Mutating a minibinder against an actinomycete DUF4288 protein

The starting design was a 90-residue minibinder that lay with its third strand paired along a strand of the target, a DUF4288 domain-containing protein from Actinomycetes. All structures and outcomes here reflect a prediction model's view, not laboratory measurement.

Target sequence: MNWYGVRCVFEWAASGGRSYEERITLWQASSADDAIARAEAEAETYATETGVAYLGLAQSYRLGGDGVPGAGAEVFSLLRDSTLEPDAYLDAYFDSRTERQQR

Starting binder sequence: GKIELNLEKVKEEFGLSEEEKEELKQITLEELEKYSKGRKLSPDEIFKIIRDTIVEFLLERGYDLKGKSISVSVTNEDEDPEYGVKWPFR

This is the structural model for those sequences.
């Protein structure tokens, strides 16, 4: 059993517009496929309770370490190739004014 | 490094024969090897190559993707984290 992060994608459709949410959850599982199955069960429950649609896209990544993720543990890492210079990259992806957290 | 693919869920989802699954595995590994010569591929590059290869293989053989999903897991020899993806088609 290892720890996995799983990113699942959801659609929030409302009269005021459509939004997409990416949720990353942590799972102890026997494989990347097992982690996806566990995360998808939670994703369906989440979607039902909040009235949104789970889109069926899941991506799993095995975490480093052998135990429960502790302080300083890396739980997500994503590399993107880009020709943008650093300031332009940050403006394009991290200060778009189209992003918010769902809480 | 050496990449290991698990295509059992693709076989189950599309009803592939064991022979078709093994053929797809070899084609996909050859495609990955072509792009990984001399450098390490990122997870996103690996997933894109795998997805595109599987989609092309299925469409060429007349399989219908509508309402199906491609589920694949990958392990890399240099002990990069194991990755998995389930990609839906509508």
């Amino acid at each position: 059993m290892n720890w996995y992060g799983v990113r699942c994608v959801f659609e929030w459709a409302a009269s005021g517009g459509r939004s997409y949410e990416e949720r990353i959850t942590l799972w102890q599982a026997s494989s990347a496929d097992d982690a996806i199955a566990r995360a998808e069960a939670e994703a369906e429950t989440y979607a039902t309770e909040t009235g949104v649609a789970y889109l069926g896209l899941a991506q799993s990544y095995r975490l480093g370490g052998d135990g429960v993720p502790g302080a300083g543990a890396e739980v997500f890492s994503l590399l993107r190739d880009s020709t943008l210079e650093p300031d332009a990259y940050l403006d394009a992806y991290f200060d778009s004014r189209t992003e918010r957290q769902q809480r | 490094g050496k990449i290991e693919l698990n295509l059992e869920k693709v076989k189950e989802e599309f009803g592939l024969s064991e022979e078709e699954k093994e053929e797809l595995k070899q084609i996909t590994l050859e495609e990955l090897e072509k792009y990984s010569k001399g450098r390490k591929l990122s997870p996103d590059e690996i997933f894109k190559i795998i997805r595109d290869t599987i989609v092309e293989f299925l469409l060429e053989r007349g399989y219908d993707l509508k309402g199906k999903s491609i589920s694949v897991s990958v392990t890399n020899e240099d002990e990069d984290p194991e990755y998995g993806v389930k990609w839906p088609f509508r």

Binder Glu82, Gly84 and Lys86 made backbone hydrogen bonds with target Arg62, Ser60 and Ala58, respectively. Along the same strand, binder Tyr83 rested on target Tyr61, and binder Trp87 and Pro88 on target Leu57. Elsewhere, binder Lys9 lay against target Asp33, and binder Glu45 sat near the like charge of target Asp81. Each mutant was made from the working design, the best so far, and compared with it. All mutations were in the binder.

1. Gln26Glu changed a second-helix residue with no steady target contact. The mutant was predicted to bind about as tightly as the starting design and was set aside. Glu26 also stayed clear of the target, and binder Arg90 lost its hydrogen bond to the backbone of target Leu55 at no evident cost.

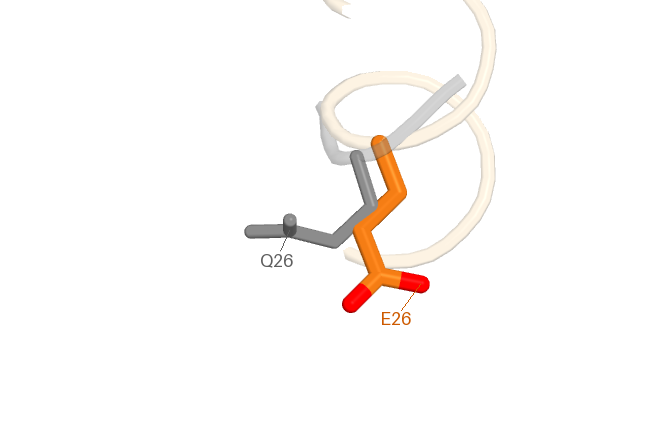
Gln26Glu, with the old side chain gray and the new one orange; target residues, blue in these close-ups, are too distant to appear. Each close-up shows one of several predicted models, with close polar atoms joined by dashes; only those that persist from model to model count as bonds in the text.

2. Glu82Pro was combined with Arg90Lys. Glu82 had hydrogen-bonded to target Tyr4 and the backbones of target Ala32 and Arg62, while Arg90 had reached target Leu55. Predicted binding fell sharply, and the pair was dropped. The model could not place the binder reliably. Proline lacks the backbone NH used in strand pairing, making it the likelier cause, though it was not tested alone.

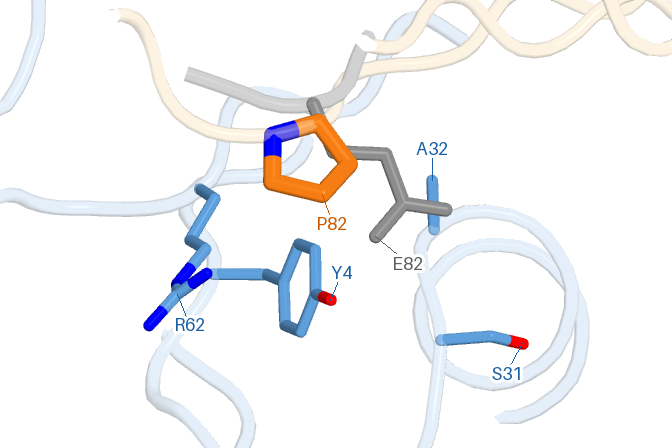
Glu82Pro with target Tyr4, Ser31, Ala32 and Arg62.

3. Phe47Leu altered a third-helix residue that had no lasting contact with the target. The complex was predicted to form more readily, and this mutant became the working design. Leu47 just grazed target Gln59. So light a contact explained little, though the smaller side chain may have let the helix settle better beside the target.

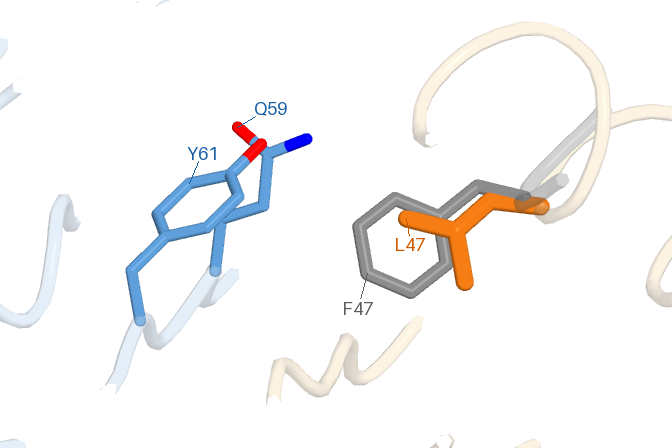
Phe47Leu with target Gln59 and Tyr61.

4. Gln26Glu returned alongside Ile50Val in the third helix; neither original residue steadily touched the target. According to the model, the pair likely had no effect on binding, and it was not kept. Both replacements remained off the interface.

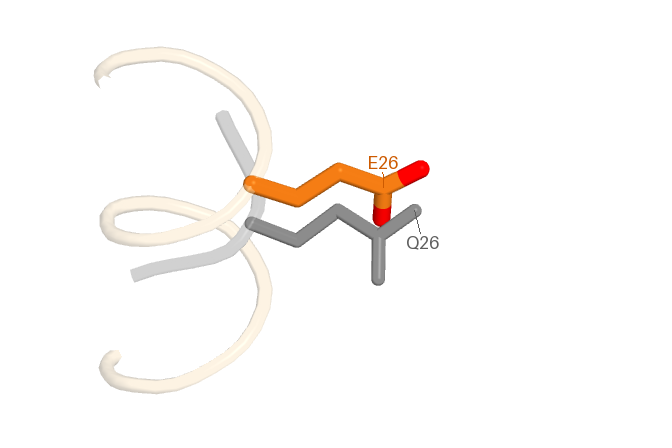
Gln26Glu, with no target residue near enough to draw.

5. Lys9His, Asp44Tyr and Lys86Tyr were made together. Lys9 had leaned on target Asp33, and Asp44 had brushed target Gln59 and Leu78. Lys86 had packed against target Ile36 and formed a salt bridge with target Glu40. The mutations were expected to weaken the complex greatly and were discarded. No dependable binding arrangement emerged. Losing the charge pairing with Glu40 was a plausible cause, but its share could not be separated.

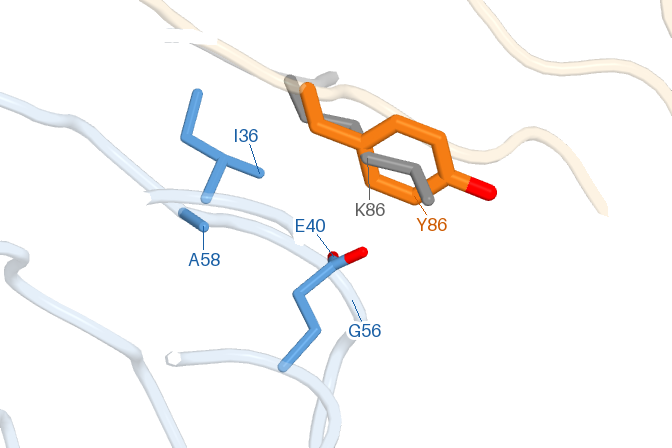
Lys86Tyr with target Ile36, Glu40, Gly56 and Ala58.

6. Asp64Asn changed a loop residue off the interface, and Val85Gly a strand residue in light contact with target Ile36, Leu57, Ala58 and Gln59. Their predicted effect was to reduce binding, so the working design stood. Asn64 made no steady contact, and Gly85 kept the light contacts except Leu57, while binder Asp44 gained a hydrogen bond to target Tyr61. Glycine's flexibility may have loosened the pairing strand.

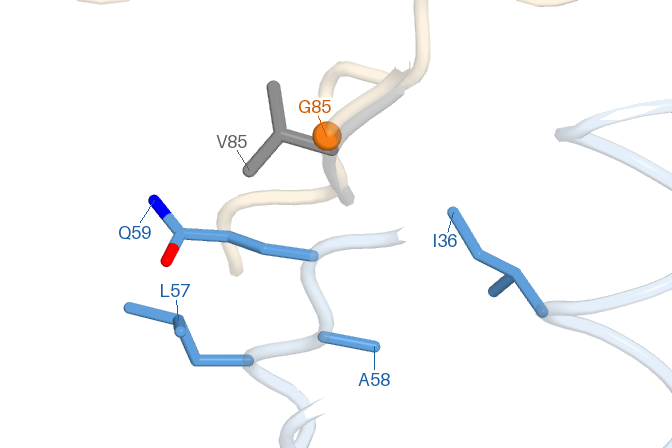
Val85Gly with target Ile36, Leu57, Ala58 and Gln59.

7. Ile50Val and Glu56Asp, both in the third helix and off the interface, accompanied Pro81Ala, where proline had packed against target Arg62. This mutant was predicted to bind more tightly, and all three mutations were carried forward. Val50 and Asp56 stayed off the target, and Ala81 only skimmed Arg62. However, binder Asp80 and Glu82 now formed salt bridges with that arginine, and Asp80 added a backbone hydrogen bond. Removing the rigid proline may have let these acids turn toward it, though no mutant isolated that change.

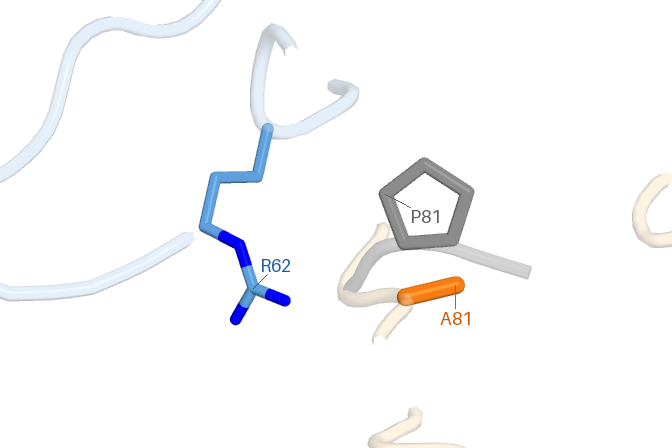
Pro81Ala with target Arg62.

8. Asp44Tyr was tried alone, at a third-helix position then in faint contact with target Tyr61 and Leu78. Predicted binding moved neither up nor down, and Asp44 was retained. The tyrosine found no steady partner. Its tolerance here suggested that the lysine replacements had mattered more in mutant 5, although the background had since changed.

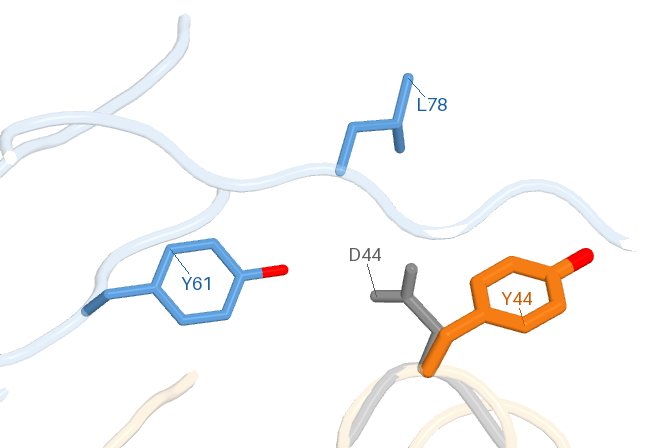
Asp44Tyr with target Tyr61 and Leu78.

9. Glu82Gln, Tyr83Glu and Arg90Gln came together. Glu82 had bridged to target Arg62 while contacting target Tyr4, Ser31 and Ala32; Tyr83 had rested on target Tyr61; Arg90 by then had no steady partner. The complex was predicted to form less readily, and the set was rejected. Gln82 kept the hydrogen bonds but lost the salt bridge and the Ser31 contact. Glu83 still met Tyr61, Gln90 remained free, and binder Ser73 lost a hydrogen bond to target Asp33. Either the missing charge at 82 or the missing ring at 83 could have contributed.

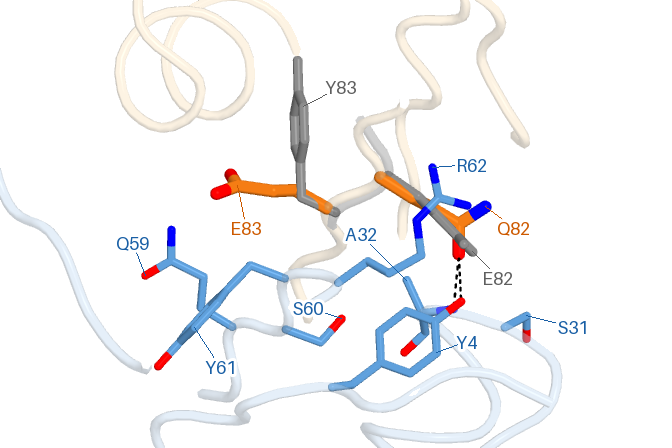
Glu82Gln and Tyr83Glu with target residues including Tyr4, Ala32, Tyr61 and Arg62.

10. Asp44Lys was paired with Ser73Glu. Asp44 had grazed target Tyr61 and Leu78, and Ser73, in the second strand, had hydrogen-bonded to target Asp33. In the model's view the pair likely diminished binding, and it was left behind. Lys44 had no steady contact. Glu73 hydrogen-bonded to target Ser31 and the backbones of target Ala32 and Asp33, but brought its negative charge close to that aspartate and perhaps crowded binder Glu82, which lost contact with Ser31. Repulsion may have outweighed the new bonds.

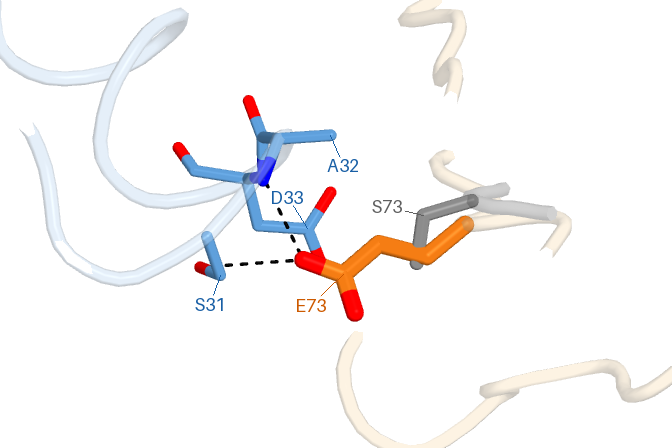
Ser73Glu with target Ser31, Ala32 and Asp33.

11. Lys9Met replaced the first-helix residue lying on target Asp33, and Val85Leu the one lightly touching target Ile36 and Leu57 through Gln59. The pair was expected to strengthen the complex and entered the working design. Met9 still packed on Asp33, Leu85 kept the light contacts except Leu57, and binder Asn6 gained a hydrogen bond to Asp33. Better nonpolar packing or that new bond may have helped, but neither mutation could be credited alone.

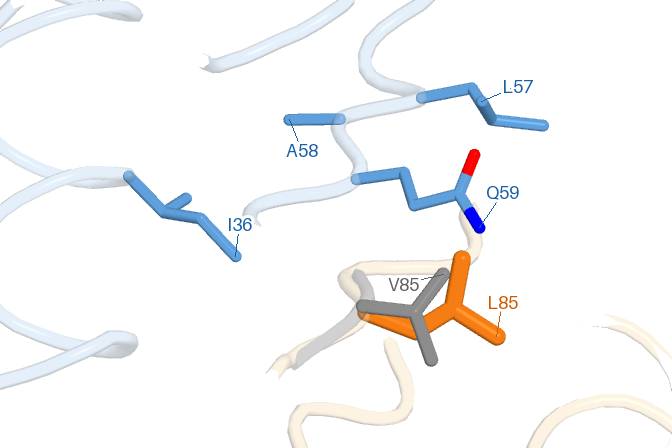
Val85Leu with target Ile36, Leu57, Ala58 and Gln59.

12. Asp44Gln, Leu85Phe and Lys86Arg were combined. Asp44 had by now been hydrogen-bonding to target Gln59, Leu85 had brushed target Ile36, Ala58 and Gln59, and Lys86 had bridged to target Glu40. The modelled effect was to reduce binding, and none was adopted. Arg86 preserved the lysine's contacts and Phe85 packed on Gln59, but Gln44 merely grazed target Leu78, and binder Asn6 let go of target Asp33. The lost hydrogen bonds offered a possible explanation.

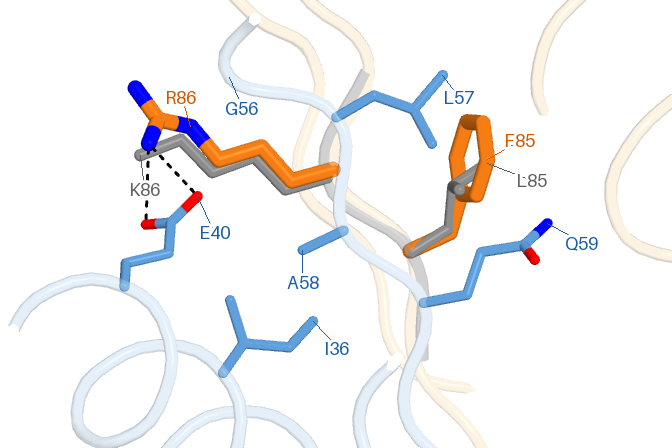
Lys86Arg and Leu85Phe with target residues including Ile36, Glu40, Ala58 and Gln59.

13. Asp44Asn and Tyr83Trp changed the residues bonded to target Gln59 and packed on target Tyr61, respectively. The mutant was predicted to bind less tightly and was not pursued. Both replacements kept those contacts, yet binder Asn6 lost its bond to target Asp33, and binder Glu82 its packing on target Ser31. The larger ring may have nudged its surroundings, though the lost charge at 44 could also have mattered.

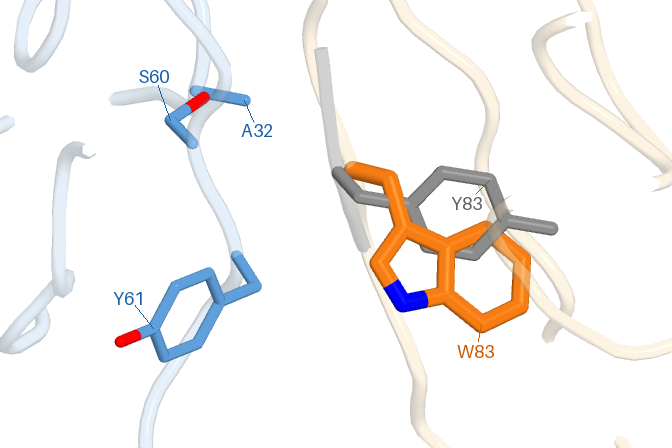
Tyr83Trp with target Ala32, Ser60 and Tyr61.

14. Met9Leu, Leu47Phe and Leu85Glu were made at once. Met9 had rested on target Asp33 and Leu47 on target Gln59, with Leu85 lightly against target Ile36, Ala58 and Gln59. Predicted binding went down, and the working design stayed. Leu9 still met Asp33, while Glu85 packed on target Leu57 and hydrogen-bonded to Gln59. Phe47 made no steady contact, and binder Asp44 lost its Gln59 bond. Undoing the favorable change from mutant 3 probably contributed.

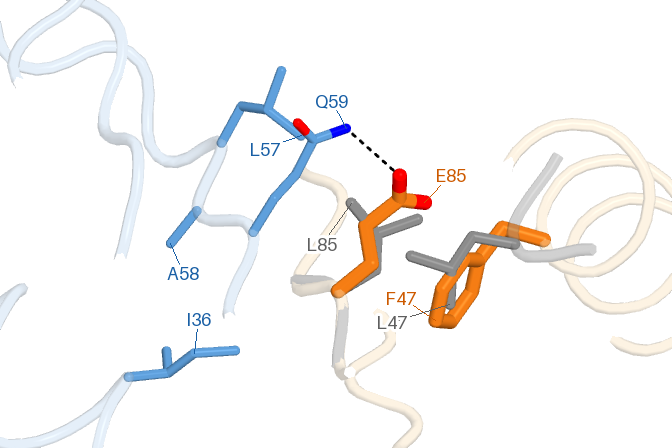
Leu85Glu and Leu47Phe with target Ile36, Leu57, Ala58 and Gln59.

15. Gly84Asp and Leu85Ala changed the middle of the pairing strand. Gly84 had hydrogen-bonded through its backbone to target Ser60, and Leu85 had skimmed target Ile36, Ala58 and Gln59. The complex was predicted to form far less readily, and both were dropped. The binder's placement became uncertain. Even glycine at 85 had allowed a defined complex in mutant 6, so suspicion fell on Asp84, which may have lacked room for its charged side chain.

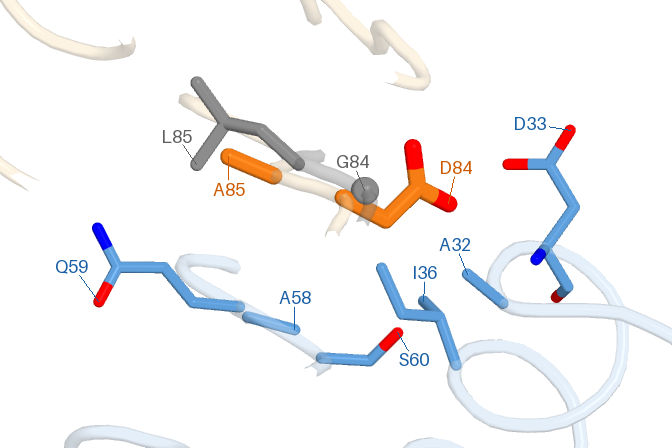
Gly84Asp and Leu85Ala with target residues including Asp33, Ile36, Gln59 and Ser60.

16. Ala81Gly and Glu82Ala shortened adjacent residues. Ala81 had grazed target Arg62, while Glu82 had engaged target Tyr4, Ser31, Ala32 and Arg62. The model indicated that binding likely diminished, and the pair was not kept. Gly81 had no steady contact, and Ala82 held only its backbone pairing and packing with Arg62. Losing the glutamate's polar network was the probable cost, perhaps compounded by glycine's flexibility.

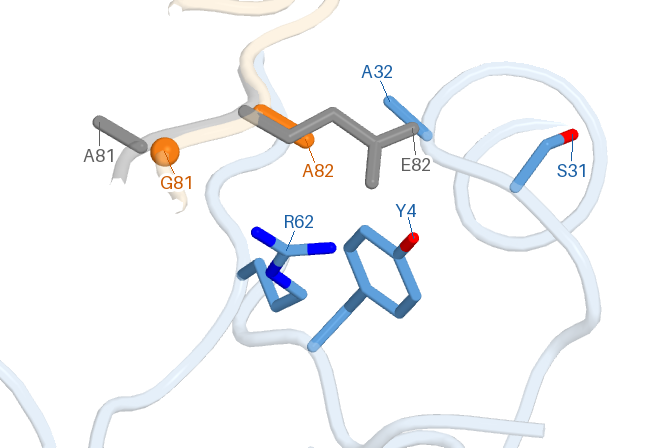
Glu82Ala and Ala81Gly with target Tyr4, Ser31, Ala32 and Arg62.

17. Leu85Gly alone removed a side chain in light contact with target Ile36, Ala58 and Gln59. It was expected to weaken the complex, and leucine was retained. Gly85 brushed the same residues, while binder Asn6 lost its bond to target Asp33. The local contacts did not explain the decline; as in mutant 6, glycine may have made the strand less stable.

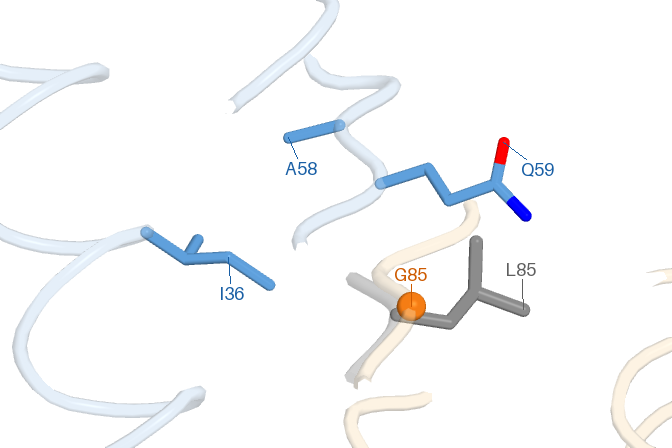
Leu85Gly with target Ile36, Ala58 and Gln59.

18. Met9Tyr, Asp80Tyr and Glu82Tyr replaced the residue on target Asp33 and both acids that had bridged to target Arg62. Their predicted effect was to reduce binding, and they were rejected. Tyr9 still lay on Asp33, but Tyr80 had no steady contact, and Tyr82 kept only backbone pairing and packing with Arg62. The rings apparently could not replace the salt bridges or the hydrogen bonds to target Tyr4 and Ala32.

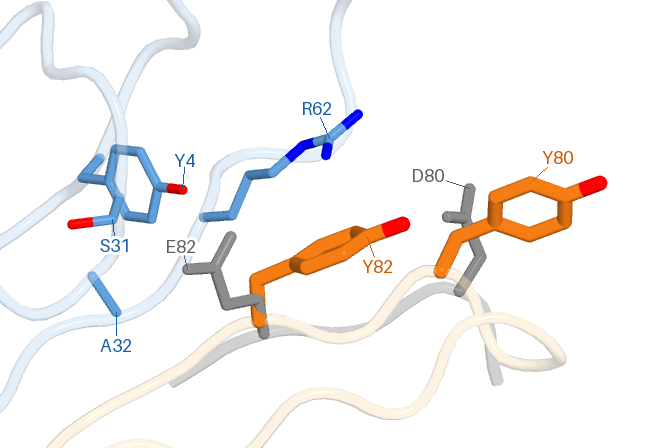
Glu82Tyr and Asp80Tyr with target Tyr4, Ser31, Ala32 and Arg62.

The best design overall was mutant 11, carrying Lys9Met, Phe47Leu, Ile50Val, Glu56Asp, Pro81Ala and Val85Leu. It was predicted to bind far better than the starting design, with a confidently modelled interface.

Final binder sequence: GKIELNLEMVKEEFGLSEEEKEELKQITLEELEKYSKGRKLSPDEILKIVRDTIVDFLLERGYDLKGKSISVSVTNEDEDAEYGLKWPFR

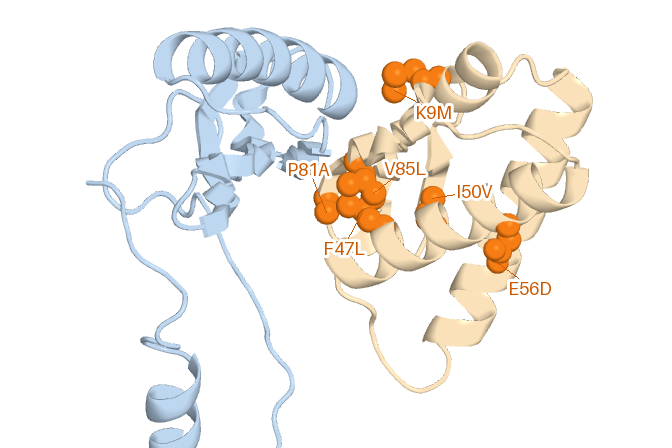
The final complex, with the target pale blue, the binder pale orange and side chains differing from the start as orange spheres.

For this target, the predictions favored a binder strand paired with target Ala58, Ser60 and Arg62. Along it, they favored acids at binder 80 and 82 for target Arg62, with Glu82 also reaching target Tyr4 and Ala32, and alanine between them. Tyrosine at binder 83 covered target Tyr61, followed by glycine at 84, leucine at 85 and a positive side chain at 86 for target Glu40. Binder Trp87 and Pro88 covered target Leu57 but were never varied. Beyond the strand, the favored arrangement put binder Leu47 and Asp44 at target Gln59, and the uncharged binder Asn6, Met9 and Ser73 around target Asp33.

The predictions argued against phenylalanine at binder 47 and glycine at 85, each compared directly with leucine. Less certainly, because these mutations came in groups, they argued against proline or any other loss of the acid at 82, aspartate at 84, loss of the positive charge at 86, and an acid facing target Asp33.